The target is an OmpA-like domain-containing protein from Flavobacteriaceae.

Target sequence: MIQVTQGDDLAKVFKIENIYFDFDKSNIRYDASVQLAKILEVMQEYPKMKIDVRSHTDSRGSDSYNMALSDRRVKSTIKWLIANGVSADRLTGRGYGESQLTNHCSNGVDCSKEEHQANRRSEFIIVSME

Starting nanobody, numbered sequentially: QVQLQESGGGLVQAGGSLRLSCAASGTISSTSITGWYRQAPGKERELVASILSSGIADYADSVKGRFTISRDNAKNTVYLQMNSLKPEDTAVYYCAVRQLVRGPRLVLQEYWGQGTQVTVSS

Modelled complex:
């Protein structure tokens, strides 16, 4: 058994797959909506839970471009959750662009497709349970 | 405590079908996510399909269109219908439940079955 607390990523707790966007897009694809339905179901069971939605890119592109893209992706994700019944006051978030890479694949470094894929992720951080 | 029992595995010719069952005993919360996983010799365990309490299902790309996950809440049982089986589907199949349980603290509980062998001959 693992205690679940503030700061945990809800997707990691439930082993929910990452949500993906098409290149340079921020619309919620059908496959992403299946994963978001899992987040939605948990939030419906715990109606006082609040989360911080975060989106990250890989390092391919400028910092400012990636920051804006990731911010649009967060906004789309939050909009989807609200449209499906989550109260807006339970949701915060912003894009992080490439500012929190998980590996060495910064701008100009030659990395594999899989290494860049590891940085393209969304997180659903538990802010409060009350 | 939740106990999970898989059944329905066996030997089948390529192109054939099997239906796996995962019967749960004990209390399963409404937030549970039930999944079927498989592990072939020398490979890591991989997700095959998952189903929400609402009935929304998700599938690995390798099984889409061939496998169907479903649940019977009255029997506390989740099924995996496997059609058009291929030798590559040969593995031990496990069911698992992940759920949050409210108590003095919120706790993640994860339960696994013992597994059922599926062997697909060419």
């Amino acid at each position: 058994m693992i205690q679940v607390t503030q700061g945990d990523d809800l997707a990691k707790v439930f082993k929910i797959e990452n949500i993906y966007f098409d290149f340079d897009k921020s619309n919620i694809r059908y496959d992403a909506s299946v994963q978001l339905a899992k987040i939605l179901e948990v939030m419906q069971e715990y109606p006082k839970m609040k989360i911080d939605v975060r989106s990250h890119t890989d390092s391919r592109g400028s910092d400012s471009y990636n920051m804006a893209l990731s911010d649009r992706r967060v906004k789309s994700t939050i909009k989807w959750l609200i449209a499906n019944g989550v109260s807006a006051d339970r949701l915060t978030g912003r894009g992080y662009g490439e500012s929190q890479l998980t590996n060495h694949c910064s701008n100009g470094v030659d990395c594999s497709k899989e290494e860049h894929q590891a940085n393209r992720r969304s997180e659903f951080i538990i802010v409060s349970m009350e | 405590q939740v106990q999970l029992q898989e059944s329905g595995g066996g030997l089948v010719q390529a192109g054939g079908s099997l239906r796996l069952s995962c019967a749960a005993s004990g209390t399963i919360s409404s937030t549970s996510i039930t999944g079927w996983y498989r592990q072939a010799p020398g490979k890591e365990r991989e997700l095959v399909a998952s189903i929400l309490s609402s009935g929304i299902a998700d599938y690995a790309d390798s099984v889409k269109g061939r496998f169907t996950i479903s649940r019977d809440n009255a029997k506390n049982t989740v099924y995996l219908q496997m059609n058009s089986l291929k030798p590559e589907d040969t593995a031990v199949y496990y069911c698992a439940v992940r759920q949050l349980v409210r108590g003095p603290r919120l706790v993640l509980q994860e339960y696994w079955g013992q597994g059922t062998q599926v062997t697909v001959s060419s």

All structures and binding changes here are computational predictions, not measurements.

The mutant bearing D58->G is predicted to engage the target far less tightly than the starting design, which stays the incumbent. In CDR2, D58 forms a salt bridge with target K38, hydrogen-bonds to Q35 and rests against V34. With glycine, no reliable pose emerges. Losing those interactions probably outweighs any relief from the like charge of target E17 nearby.

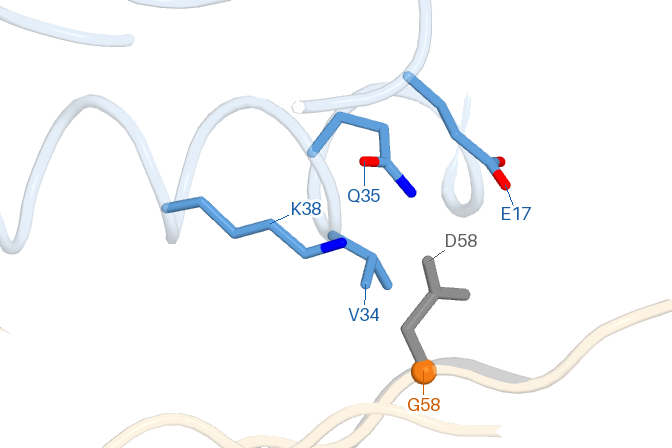
D58->G laid onto the earlier pose, with the old side chain gray, the new residue orange, and target E17, V34, Q35 and K38 blue. Dashes in these pictures mark polar contacts in a single prediction; only those that persist from model to model count as bonds in the text.

For predicted binding, T31->V with L52->I is beneficial, and both carry forward. In CDR1, V31 keeps threonine's contacts with target E45 and Y46 and adds F14 and V42, a greasy patch that plausibly prefers a methyl to a hydroxyl. In CDR2, I52 holds target K38 and E41 but lets go of A37. Neither substitution is tested alone, so they share the credit.

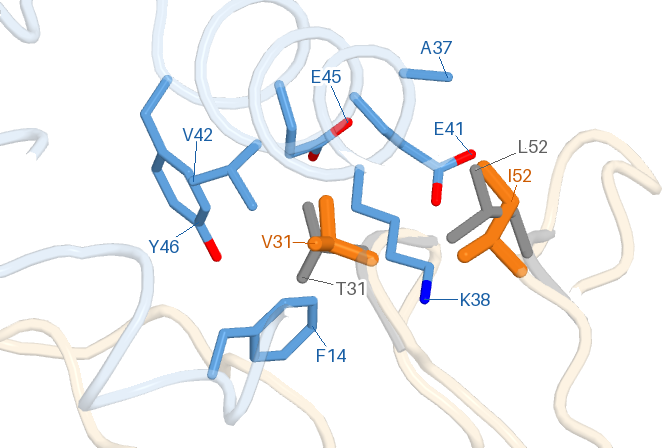
T31->V and L52->I beside target F14, A37, K38, E41, V42, E45 and Y46.

With S32->G, I56->S, A57->P and V101->I, modelled association is strongly disfavored relative to the incumbent. The four original residues only graze the target, so their contacts don't explain why the mutant has no convincing pose. Glycine and proline may alter the loop shapes.

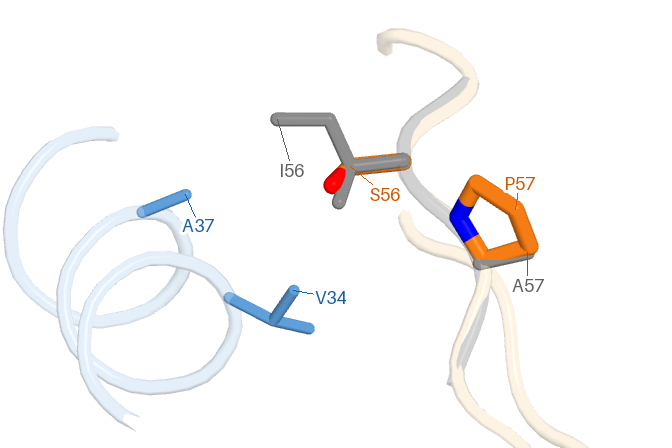
I56->S and A57->P laid onto the earlier pose, near target V34 and A37.

Carrying S30->I and I33->T, the nanobody is expected to be a far weaker binder than the incumbent, and it cannot be placed with confidence. In CDR1, S30 hydrogen-bonds to target E45 and I33 lies against F14. Isoleucine cannot make that bond, and threonine offers an aromatic ring less nonpolar surface, so either could be responsible.

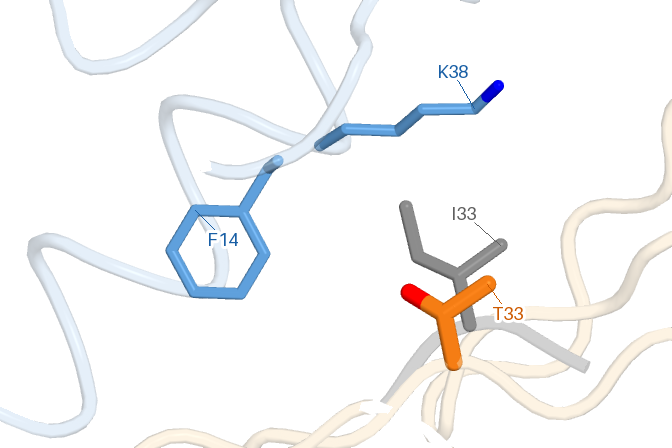
I33->T beside target F14 and K38.

Following S30->K, the nanobody is predicted to bind more tightly, making this the new incumbent. Lysine trades serine's hydrogen bond for packing against target E45, and binder I56 picks up target A37. No salt bridge appears, but a positive charge near the glutamate probably helps.

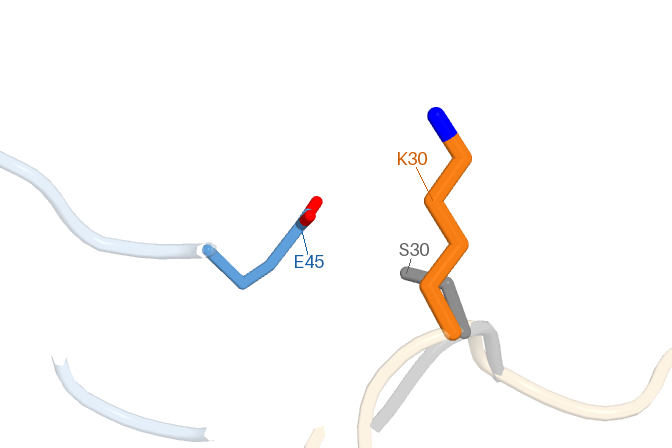
S30->K beside target E45.

The mutant bearing S53->R engages the target about as tightly as the incumbent in the model, and is not kept. In CDR2, S53 has a backbone hydrogen bond with target E41, whereas arginine only brushes that residue. An opposite charge nearby does not guarantee a salt bridge.

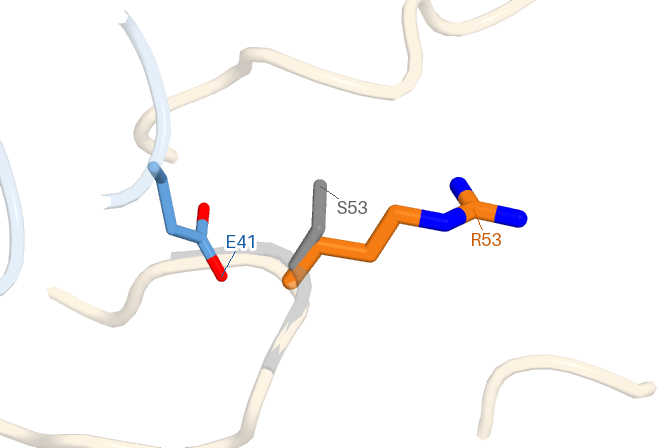
S53->R beside target E41.

For computed binding, S50->I with L100->I is very harmful, and the incumbent stands. S50 hardly reaches target K38, but L100 in CDR3 nestles against target F14, V42 and Y46, with a backbone hydrogen bond to Y46. The mutant has no dependable pose. Branching next to the backbone may spoil the fit at 100, though added bulk at 50 could also be to blame.

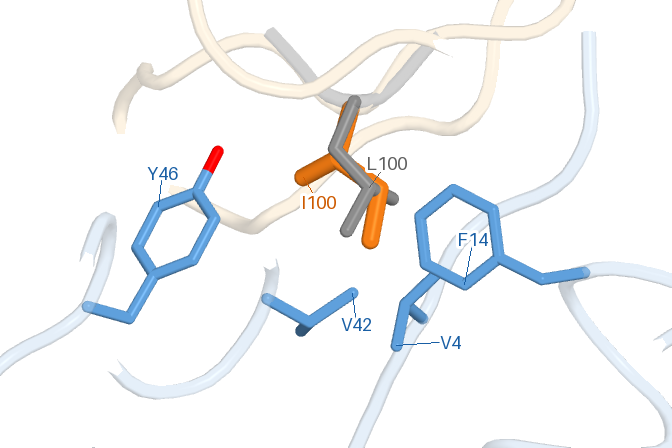
L100->I among target V4, F14, V42 and Y46.

For the mutant carrying S53->R and L108->A, predicted association is favored over the incumbent, and both are kept. R53 again only skims target E41. In CDR3, A108 retains the backbone-to-backbone hydrogen bond with target I2 but gives up leucine's packing against V13 and F14. Since S53->R alone is neutral, the gain points to L108->A, at least in this pairing, though the contacts don't show why.

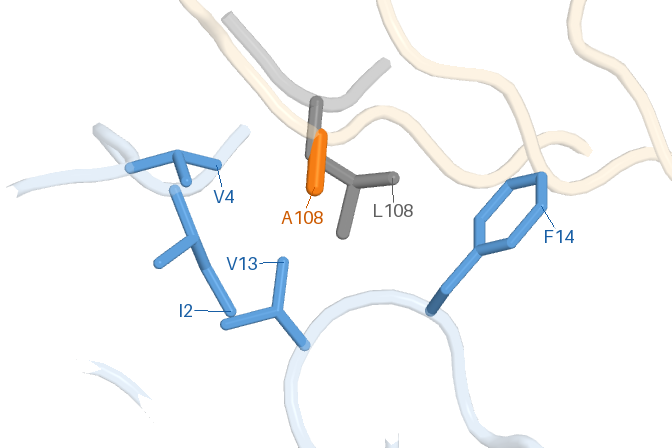
L108->A near target I2, V4, V13 and F14.

Carrying L100->W and V107->F, the nanobody is predicted to be much weaker than the incumbent. W100 reaches additional target residues, V4, L10, V13 and M49, and F107 adds Q3 to its contact with M1. However, the backbone hydrogen bond to target Y46 disappears, as does binder R105's bond to target Q3. The extra hydrophobic contact apparently fails to pay for what it displaces.

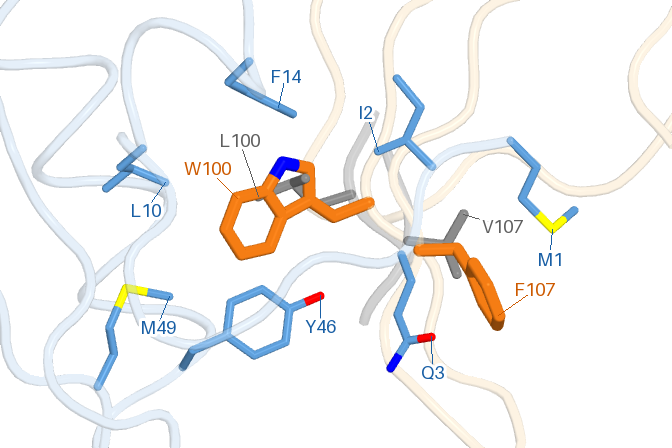
L100->W and V107->F with target M1, I2, Q3, L10, F14, Y46 and M49.

Following I52->A and I56->F, binding is expected to be far looser, so neither is kept. Alanine gives up most of I52's contact with target A37 and E41, while position 56 shifts from target V34 to A37. Binder D58 also loses its salt bridge to target K38, suggesting that its neighbors help hold it in place.

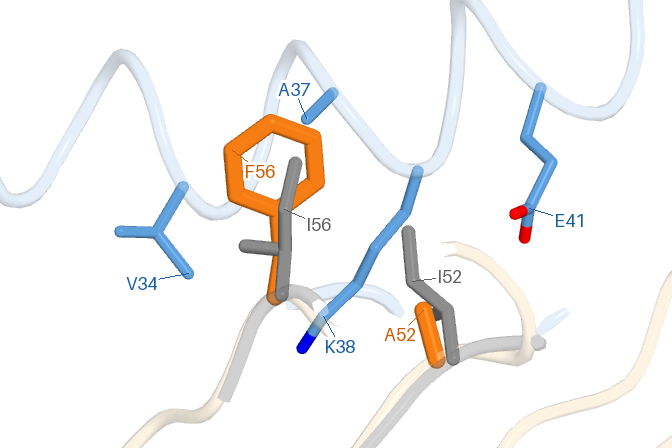
I52->A and I56->F against target V34, A37, K38 and E41.

The mutant bearing I52->L and A108->D is modelled to engage the target far less tightly than the incumbent, with no trustworthy pose. I52 touches target A37 and E41, as leucine does in the starting design. That makes aspartate the likelier culprit, since it would put a charge near the target's nonpolar I2, V13 and F14, but it is not tested alone.

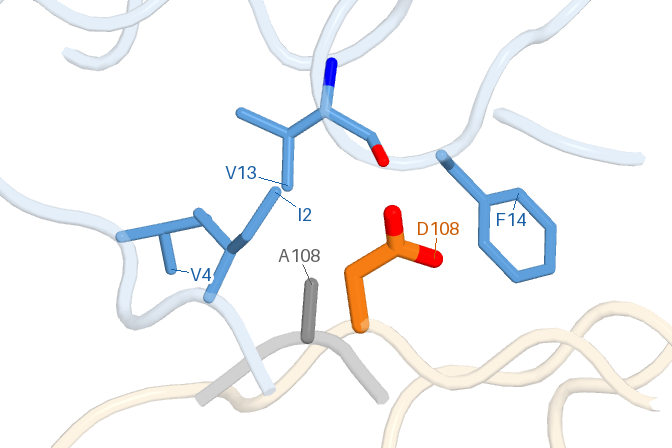
A108->D near target I2, V4, V13 and F14.

In the prediction, K30->R with I56->V benefits binding, and this mutant becomes the incumbent. R30 still lies against target E45 and now forms a salt bridge with it, while V56 keeps target V34 and adds A37. Arginine's reach and valine's compact fit may both contribute.

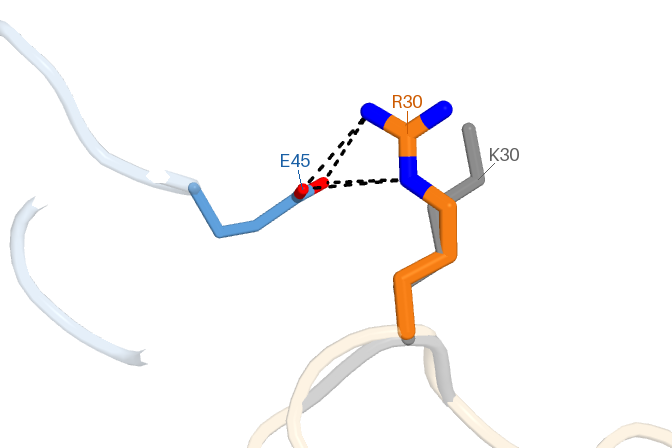
K30->R beside target E45.

With R30->I and S54->N, computed association is disfavored relative to the incumbent. I30 touches target E45 but cannot form the salt bridge, and N54 loses serine's backbone hydrogen bond with target E41. Both glutamates of this helix lose a polar partner, which plausibly explains the drop.

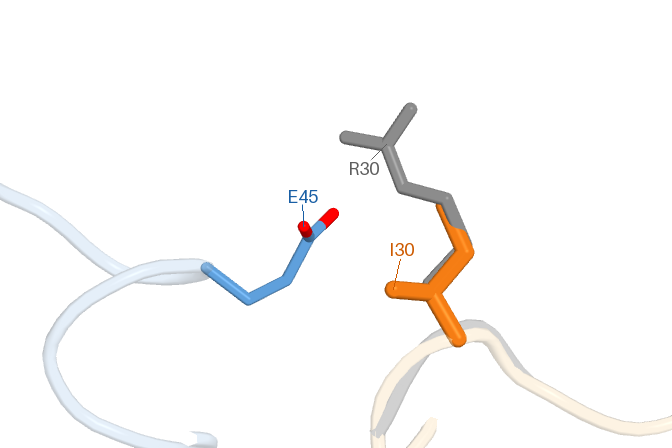
R30->I beside target E45.

Carrying S32->Y and I52->R, the nanobody is expected to be a much weaker binder than the incumbent, and its placement is uncertain. S32 makes only glancing contact with target F14 and E41, while I52 sits against A37, K38 and E41. Two large replacements may crowd the interface, and target K38 could repel the arginine.

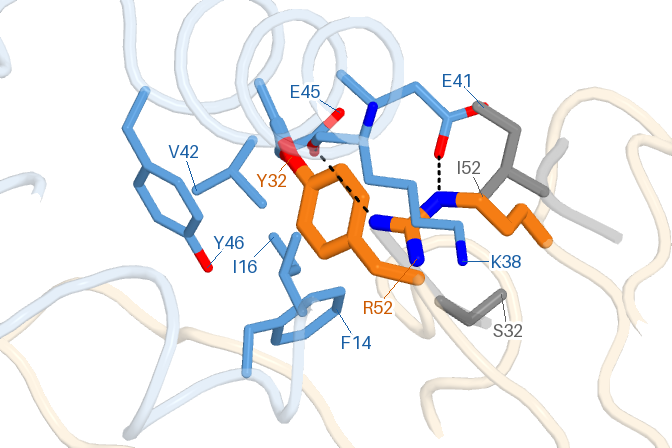
I52->R and S32->Y with target F14, I16, K38, E41, V42, E45 and Y46.

Following I33->S and L100->F, the nanobody is predicted to bind far less tightly than the incumbent. S33 keeps target F14 but loses K38. F100 spreads onto target L10 and V13 yet, like tryptophan, forfeits the backbone hydrogen bond to Y46. An aromatic ring here may pull the loop out of position, though the serine could share the blame.

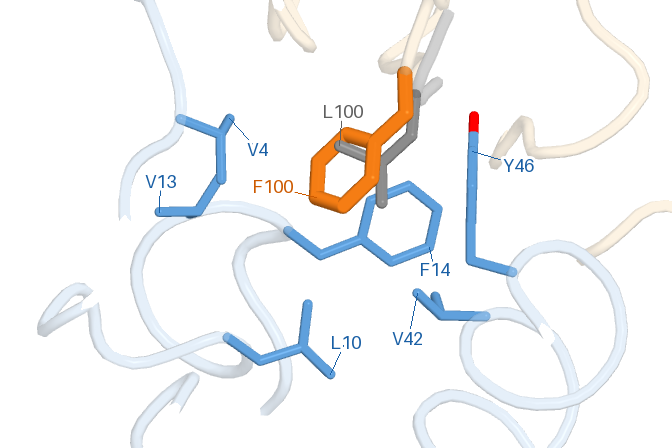
L100->F among target V4, L10, V13, F14, V42 and Y46.

The mutant bearing S32->H, G103->R, R105->K and Q109->E is computed to engage the target more tightly than the incumbent, and all four are kept. H32 stays peripheral, R103 newly grazes target M1, K105 loses arginine's hydrogen bond to target Q3, and E109 touches M1 as glutamine does. Binder V107 gains packing against target I2 and Q3, while L100 loses its packing against target Y46. CDR3 may settle differently, but no single contact explains the gain.

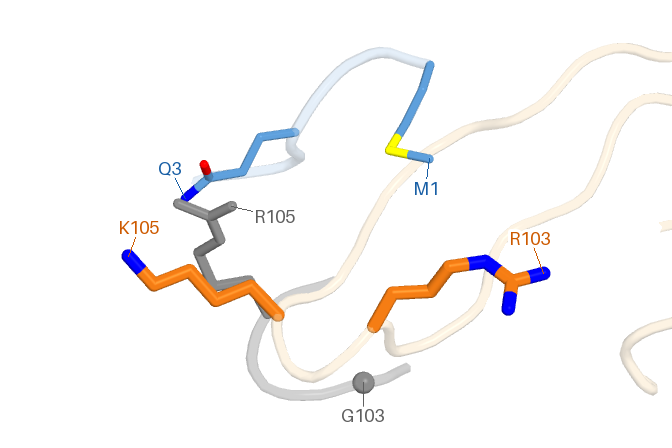
R105->K and G103->R near target M1 and Q3.

That mutant is the best overall, with a confidently modelled interface and far better predicted binding than the start: QVQLQESGGGLVQAGGSLRLSCAASGTISRVHITGWYRQAPGKERELVASIIRSGVADYADSVKGRFTISRDNAKNTVYLQMNSLKPEDTAVYYCAVRQLVRRPKLVAEEYWGQGTQVTVSS

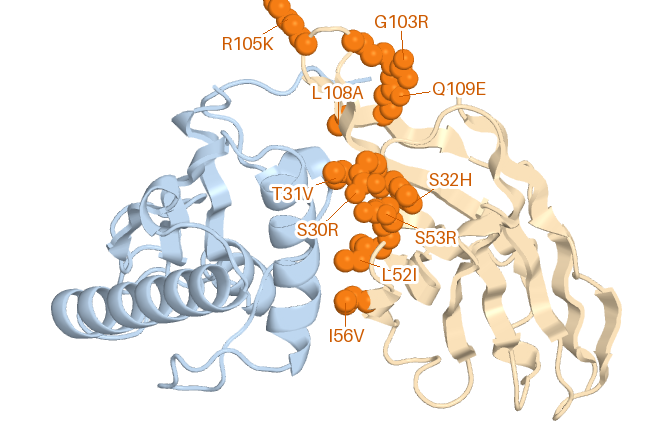
The whole final complex, with the target pale blue, the binder pale orange, and side chains that differ from the start as orange spheres.

Against this target, the predictions favor moderately sized aliphatic side chains around target F14 and V42, supplied by binder V31, I33 and L100, with I52 and V56 along the helix spanning target V34 to E41. Around that core they favor complementary polar partners: binder R30 for target E45, S54 for E41, D58 for K38 and E110 for K15. In CDR3, L106 and A108 pair backbone to backbone with target V4 and I2, and a small side chain suffices at 108.

The predictions argue against stripping away binder D58. With less certainty, because these substitutions come in combinations, they also disfavor aromatics or isoleucine at 100, small polar residues at 33, alanine or arginine at 52, isoleucine at 30 and a negative charge at 108. Above all, they discourage adding bulk at the cost of an existing hydrogen bond or salt bridge.